# Mutating a minibinder against a DUF6879 protein

The target is a DUF6879 domain-containing protein from Streptacidiphilus.

Target sequence: MLVPFAEISNRFTDFEHTAWRLESRKQYATDLESPRFAAFRETGRLPDQPGHHAWVANVLRQLDQGKTFGRVRILDEPLTDNQRFLLASSLESPEDIRVLTRSKAKGLELPDEDVWIFDSKTIARLVFDDQDRTLGVEITENAAEVLRVCQIRDAARHFAVPAREFAAALPSEA

Starting binder sequence: SFLDNANFSEDMMDSLIGLVIMKNELQELMDSGDEENEEEIDKLKEEYEKYYEEMKKEFKFLD

The predicted pose of the binder on its target:
Amino acid sequence: MLVPFAEISNRFTDFEHTAWRLESRKQYATDLESPRFAAFRETGRLPDQPGHHAWVANVLRQLDQGKTFGRVRILDEPLTDNQRFLLASSLESPEDIRVLTRSKAKGLELPDEDVWIFDSKTIARLVFDDQDRTLGVEITENAAEVLRVCQIRDAARHFAVPAREFAAALPSEA
Amino acid sequence: SFLDNANFSEDMMDSLIGLVIMKNELQELMDSGDEENEEEIDKLKEEYEKYYEEMKKEFKFLD
């Protein structure tokens, strides 16, 4: 059953041990429409945004409590404009953000899915339309699905490169 | 609510979740009834309302 994203919003504070996300799309409509993305494309810099500060503060609070909080971003070769933006934004985050290239993700047989998993127990699968706009999430605690997503997480996280290292290895923009 | 209209990419959705977190912190402080928190409540409320209005303007085309 498809529900609004707001149904999982409090899980980003209330999870007990682990929060993890797989990001697999080439682009996201809301990012492309944001003033922050527009400014990044214009100047190469990320303008300040107060809500991002609140997100970072939450991540730090959860990490200080001994929890894990991270994600893997699957990036294309060459990077899309949205992916360049997300990589730059990754450098401002205390999350454990790692990167896989699309070719490596395919070699690992990772699915083209966007998911959050909380506490290795609750899965929120993100559903999108053909214009990269989110339609909502499907929430499940089904044991077979939890196992499948945990296996995806373990493979992705093991082979992914930290975002800082990936960014440092890129050729300069020209 | 604009929070129901979600792109779950890191940048924009993280900011929306941040706004929800801010609201929850404000509500917990208000619910405590502790007068020592009144100055913190006023500051956080002002920041939340400012930030909420900024994000709402950015999402008008979605609502």

Every structure and outcome here comes from computation rather than measurement.

## Ser9 to Tyr and Asp14 to Tyr

Problem: What happens when the binder's loop residue Ser9 and first-helix residue Asp14 both become Tyr?

Solution: Predicted affinity falls, so the starting design remains the current lead. Neither design has a reliable bound pose, leaving no contacts to explain the effect of these aromatic rings.

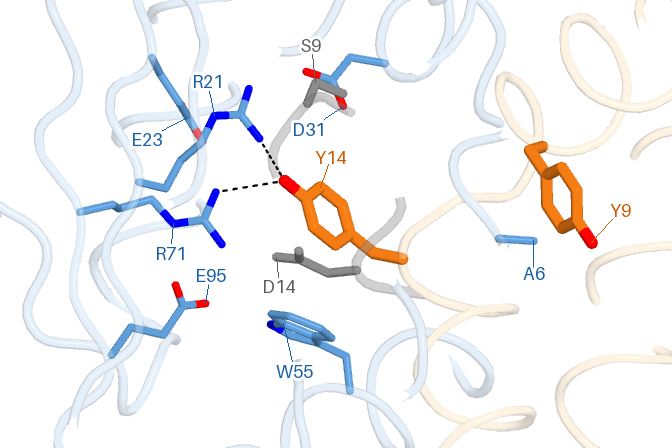
Ser9 to Tyr and Asp14 to Tyr, with old side chains gray, new ones orange, and target residues including Arg21, Asp31 and Trp55 blue. Dashes in these pictures mark polar contacts in a single prediction; a bond that most other predictions lack is treated as absent in the text.

## Glu10 to His

Problem: How does the binder respond when Glu10 in its loop becomes His?

Solution: The mutation is expected to hurt. An acid gives way to a mostly neutral ring, but without a dependable pose the cause is unclear.

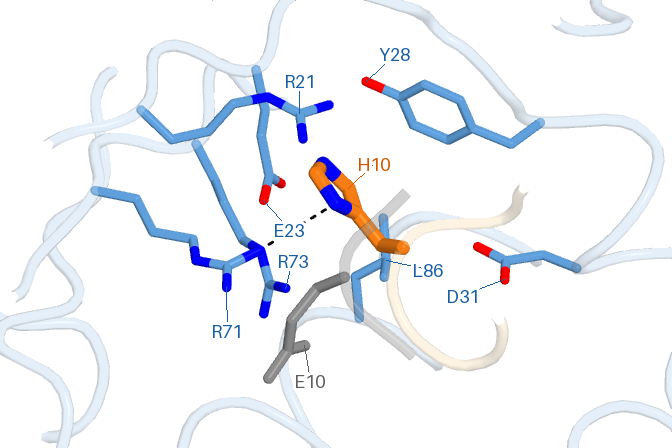
Glu10 to His, with target Arg21, Glu23 and Arg71.

## Ala6 to Gly and Ser9 to Ala

Problem: What if two binder loop residues shrink, Ala6 to Gly and Ser9 to Ala?

Solution: The pair is predicted to be tolerated. Removing a methyl and a hydroxyl makes little difference, the pose stays uncertain, and the current lead is kept.

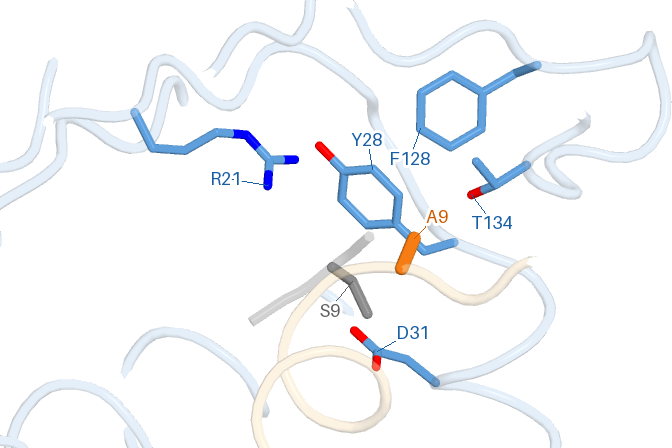
Ser9 to Ala, with target Tyr28, Asp31 and Thr134.

## Ile21 to Gln

Problem: What follows from changing Ile21 to Gln in the binder's first helix?

Solution: This variant is predicted to bind worse. Losing a hydrophobic side chain may matter, though there is no settled pose to confirm it.

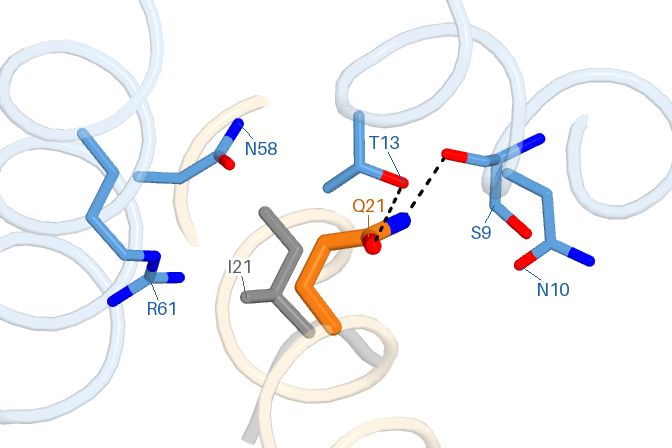
Ile21 to Gln, with target Thr13, Asn58 and Arg61.

## Asp11 to Glu and Tyr51 to Phe

Problem: How does the binder fare with Asp11 to Glu in its loop and Tyr51 to Phe in its second helix?

Solution: The combination is computed to be unfavorable. One mutation lengthens an acid and the other removes a hydroxyl, and their effects cannot be separated.

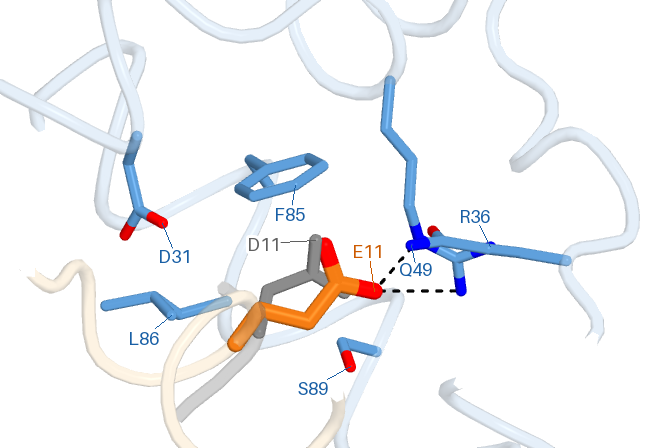
Asp11 to Glu, with target Asp31, Arg36 and Ser89.

## Ser9 to Met and Ile21 to Glu

Problem: What comes of pairing Ser9 to Met in the binder's loop with Ile21 to Glu in its first helix?

Solution: Predicted affinity falls. A polar residue at binder position 21 may again be costly, but Met9 could equally be responsible.

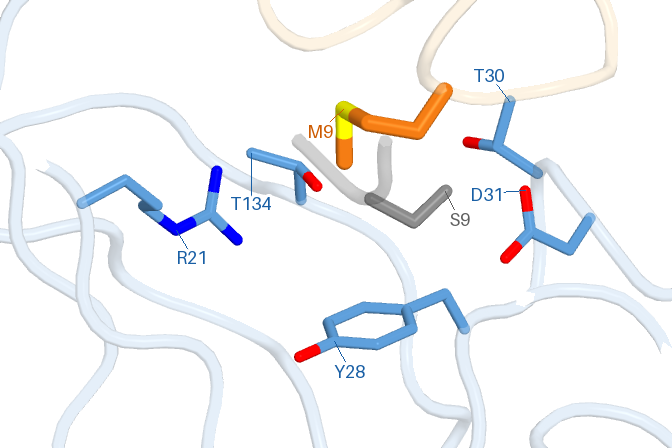
Ser9 to Met, with target Tyr28, Thr30 and Asp31.

## Phe8 to Asn

Problem: What does Phe8 to Asn do in the binder's loop?

Solution: It is predicted to be damaging. A small amide offers less nonpolar surface than a phenyl ring, a possible reason that the unresolved pose cannot confirm.

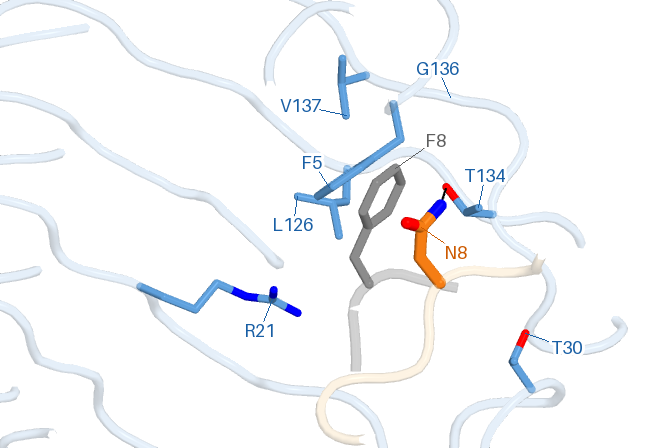
Phe8 to Asn, with target Phe5, Leu126 and Val137.

## Ser9 to His

Problem: Suppose the binder's loop residue Ser9 alone becomes His. What then?

Solution: The variant is predicted to bind worse, and its placement remains uncertain. Together with the Tyr, Met and Ala variants, it suggests that this position prefers a small residue.

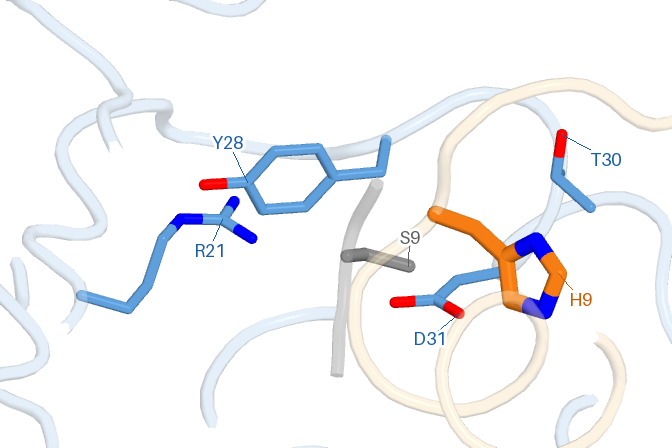
Ser9 to His, with target Tyr28, Thr30 and Asp31.

## Ile21 to Leu and Phe61 to Leu

Problem: What results from one mutation in each binder helix, Ile21 to Leu and Phe61 to Leu?

Solution: The pair is expected to hurt, and the starting design is still the current lead. Both positions stay hydrophobic, and no trustworthy contacts explain the loss.

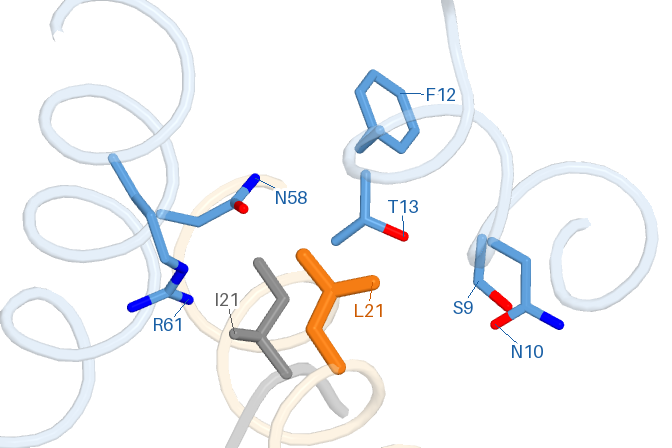
Ile21 to Leu, with target Phe12, Thr13 and Asn58.

## Asp14 to Pro

Problem: What happens when Asp14, near the start of the binder's first helix, becomes Pro?

Solution: Predicted affinity rises sharply, and this variant becomes the current lead. The binder now takes a defined pose, with Pro14 resting against target Trp55. Proline's nonpolar ring suits an aromatic surface, and although it disrupts the middle of a helix, it often fits in the first turn. Packing, backbone rigidity and removal of a charge may all contribute.

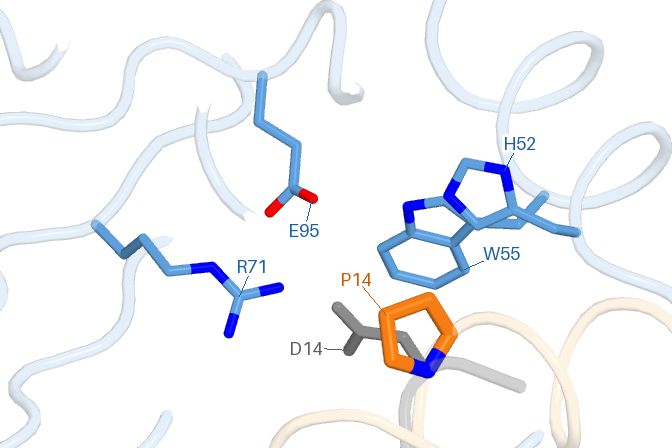
Asp14 to Pro, with target His52, Trp55 and Arg71.

## Asn7 to Gln and Ile21 to Ala

Problem: How does the current lead respond to Asn7 to Gln in its loop and Ile21 to Ala in its first helix?

Solution: The pair is predicted to be severely damaging, and the defined pose disappears. In the current lead, Asn7 only grazes target Thr30 and Thr134, whereas Ile21 sits against target Thr13 and Asn58. Shortening Ile21 seems the likelier cause, though it is not isolated here.

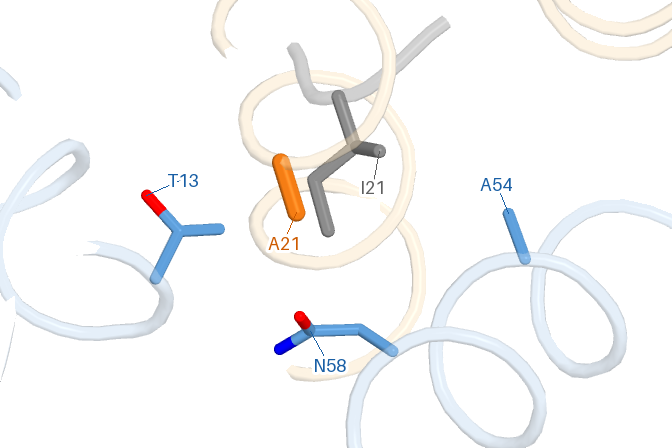
Ile21 to Ala, with target Thr13, Ala54 and Asn58.

## Pro14 to Leu

Problem: What if Pro14 in the binder's first helix becomes Leu?

Solution: Predicted affinity falls steeply. The proline that meets target Trp55 is gone, and the binder can no longer be placed reliably. Since Leu is also nonpolar, proline's shape or backbone constraint probably matters more than hydrophobicity alone.

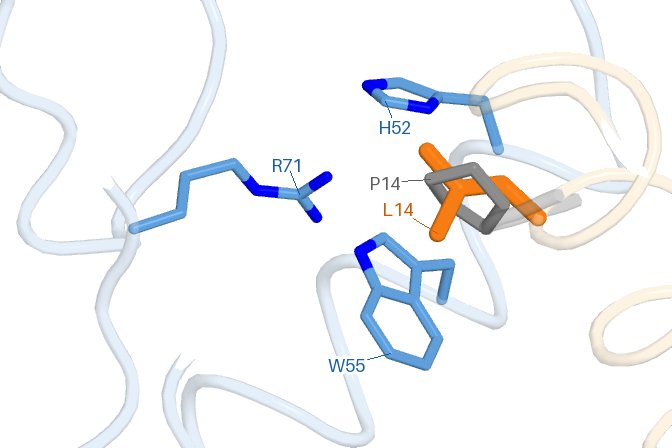
Pro14 to Leu, with target His52, Trp55 and Arg71.

## Asp11 to Asn and Val20 to Ala

Problem: What is the effect of Asp11 to Asn in the binder's loop with Val20 to Ala in its first helix?

Solution: It is computed to be highly unfavorable, with no clear pose left. In the current lead, Asp11 forms a salt bridge with target Arg36 and a hydrogen bond with target Ser89, while Val20 lies against target Ser9. Neutral Asn cannot form a salt bridge and Ala has less reach, so either could be responsible.

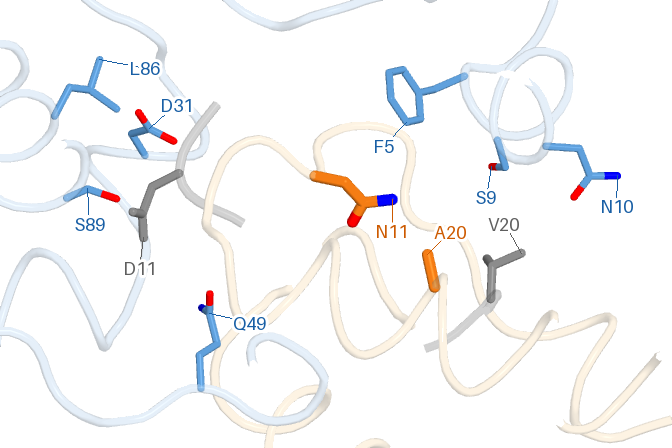
Asp11 to Asn and Val20 to Ala, overlaid on the earlier design's pose, with target Ser9, Asp31 and Ser89.

## Glu54 to Tyr

Problem: How does Glu54 to Tyr play out in the binder's second helix?

Solution: The variant is predicted to bind far worse. Both side chains touch target Pro50, but other contacts shift. Binder Leu19, Met22 and Met55 lose their packing against target Gly51, His53 and Pro50, respectively, while binder Leu3, Tyr51 and Phe59 gain contacts. The bulky ring may push the helices into a poorer fit.

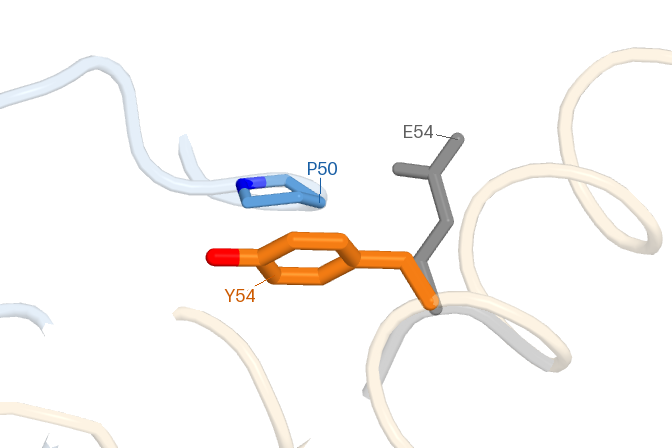
Glu54 to Tyr, with target Pro50.

## Ser15 to Gln

Problem: What follows when Ser15 in the binder's first helix becomes Gln?

Solution: This is expected to hurt greatly. Ser15 fits against target Gln49 and hydrogen-bonds to it, whereas Gln15 merely brushes target Arg36, Gln49 and His52. Binder Leu19 and Met22 also lose packing, and binder Tyr51 shifts from target His53 to Gly51. The longer side chain probably lacks room here.

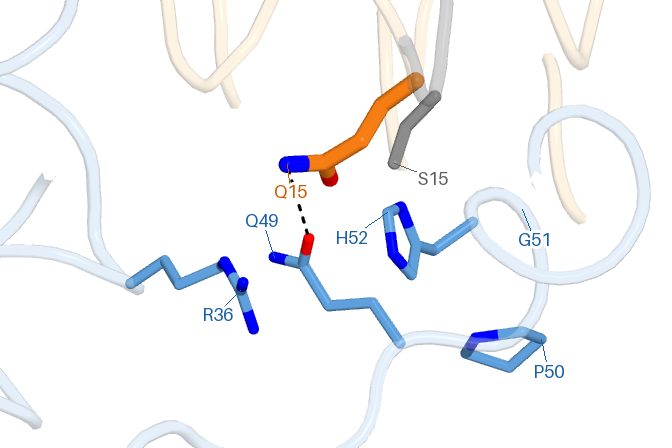
Ser15 to Gln, with target Arg36, Gln49 and His52.

## Met12 to Gln and Met13 to Gln

Problem: What if Met12 and Met13, which begin the binder's first helix, both become Gln?

Solution: Predicted affinity falls a long way. Position 12 has little target contact either way. Met13 nestles against target Phe5, Trp55 and Trp116, and Gln13 here keeps only Phe5. Binder Ser9 also loses a backbone hydrogen bond to target Thr30, and binder Ile17 loses its packing against target Ser9. These losses may explain the result, but neither mutation can be blamed alone.

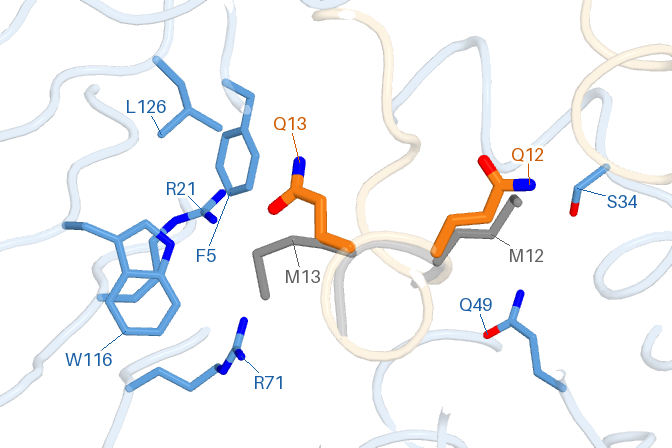
Met12 to Gln and Met13 to Gln, with target Phe5, Gln49 and Trp116.

## Glu10 to Arg

Problem: What does Glu10 to Arg do in the binder's loop?

Solution: It is predicted to be very damaging, and the pose becomes uncertain. Glu10 forms salt bridges with target Arg21 and Arg71 and fits against target Glu23, Tyr28 and Leu86, although the target acids Glu23 and Asp114 lie close. A long, positive side chain plausibly crowds this site and repels both arginines.

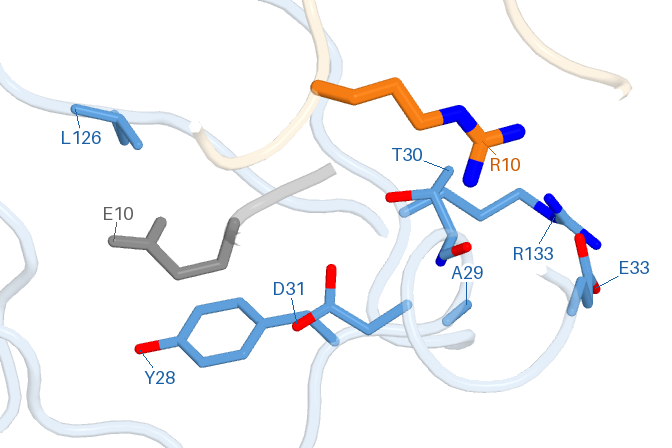
Glu10 to Arg, overlaid on the earlier design's pose, with target Tyr28, Asp31 and Arg133.

## Glu47 to Asp and Glu54 to Arg

Problem: How does the binder fare with Glu47 to Asp and Glu54 to Arg in its second helix?

Solution: Predicted affinity is about unchanged, and the current lead stays. Position 47 gives up a marginal contact with target His53, while Arg54 meets target Pro50 as Glu does. Gains and losses elsewhere appear to balance. Given the Tyr variant, flexibility may matter more than charge at position 54.

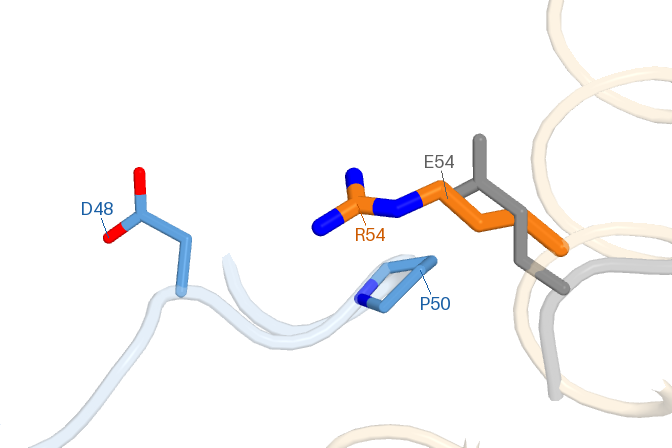
Glu54 to Arg, with target Asp48 and Pro50.

## Glu10 to Pro and Met13 to Gln

Problem: What comes of combining Glu10 to Pro in the binder's loop with Met13 to Gln in its first helix?

Solution: The pair is predicted to be advantageous, and this variant becomes the current lead. Pro10 gives up both salt bridges and a backbone hydrogen bond to target Asp31, but still fits against target Glu23, Tyr28 and Leu86. It may stiffen the loop and relieve repulsion from the target's acids. Gln13 loses target Trp116, keeps Phe5 and Trp55, and adds a hydrogen bond to target Arg71. Elsewhere, binder Asn7 settles against target Thr134, while binder Asp11 comes near the like-charged target Asp31.

Neither mutation earns the credit alone. Gln13 also appears in the unfavorable pairing with Gln12, so its value may depend on its neighbors.

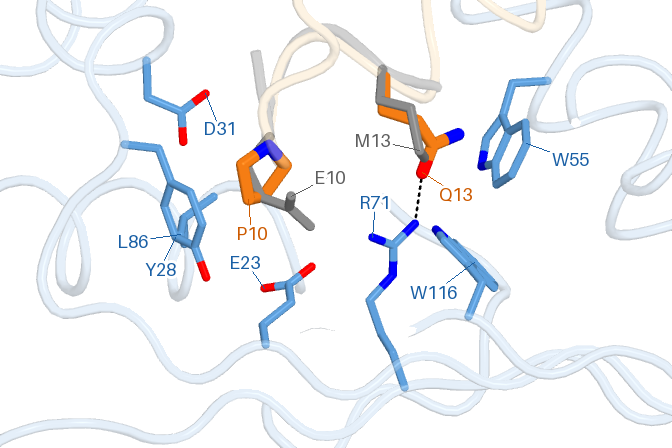
Glu10 to Pro and Met13 to Gln, with target Glu23, Tyr28, Trp55 and Arg71.

## What the target asks of a binder

The best design overall carries Glu10 to Pro, Met13 to Gln and Asp14 to Pro, and is predicted to bind far better than the start.

Final sequence: SFLDNANFSPDMQPSLIGLVIMKNELQELMDSGDEENEEEIDKLKEEYEKYYEEMKKEFKFLD

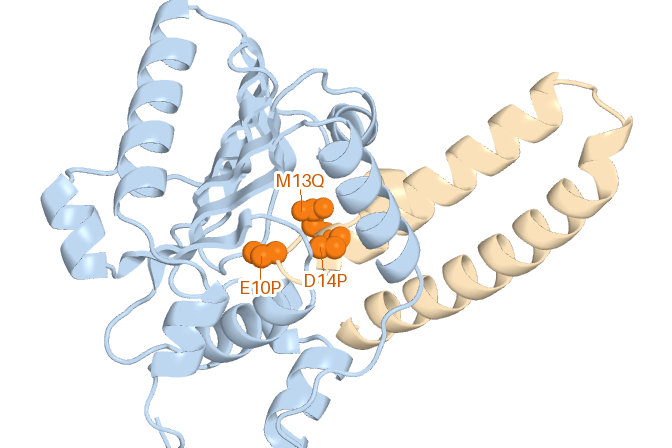
The whole final complex, with the target pale blue, the binder pale orange, and side chains that differ from the start as orange spheres.

The predictions favor an interface built around the junction of the binder's loop and first helix. The clearest preference is for Pro14 against target Trp55. Nearby, they favor Pro10 against target Tyr28 and Leu86 together with Gln13 bonding to target Arg71, and a small, polar Ser15 beside target Gln49. They also support a small residue at binder position 9 and, from paired mutations only, Asp11 opposite target Arg36.

Nonpolar binder residues extend the modelled interface: Phe8 meets target Phe5, Ile21 meets target Thr13 and Asn58, and Leu19, Met22 and Met55 cover the target stretch from Pro50 to Ala54. Binder position 54 appears to accept a flexible side chain of either charge.

On the binder, the predictions argue against Asp or Leu at 14, His or Arg at 10, Gln at 15, Tyr at 54, bulky residues at 9, and polar replacements for Phe8 or Ile21.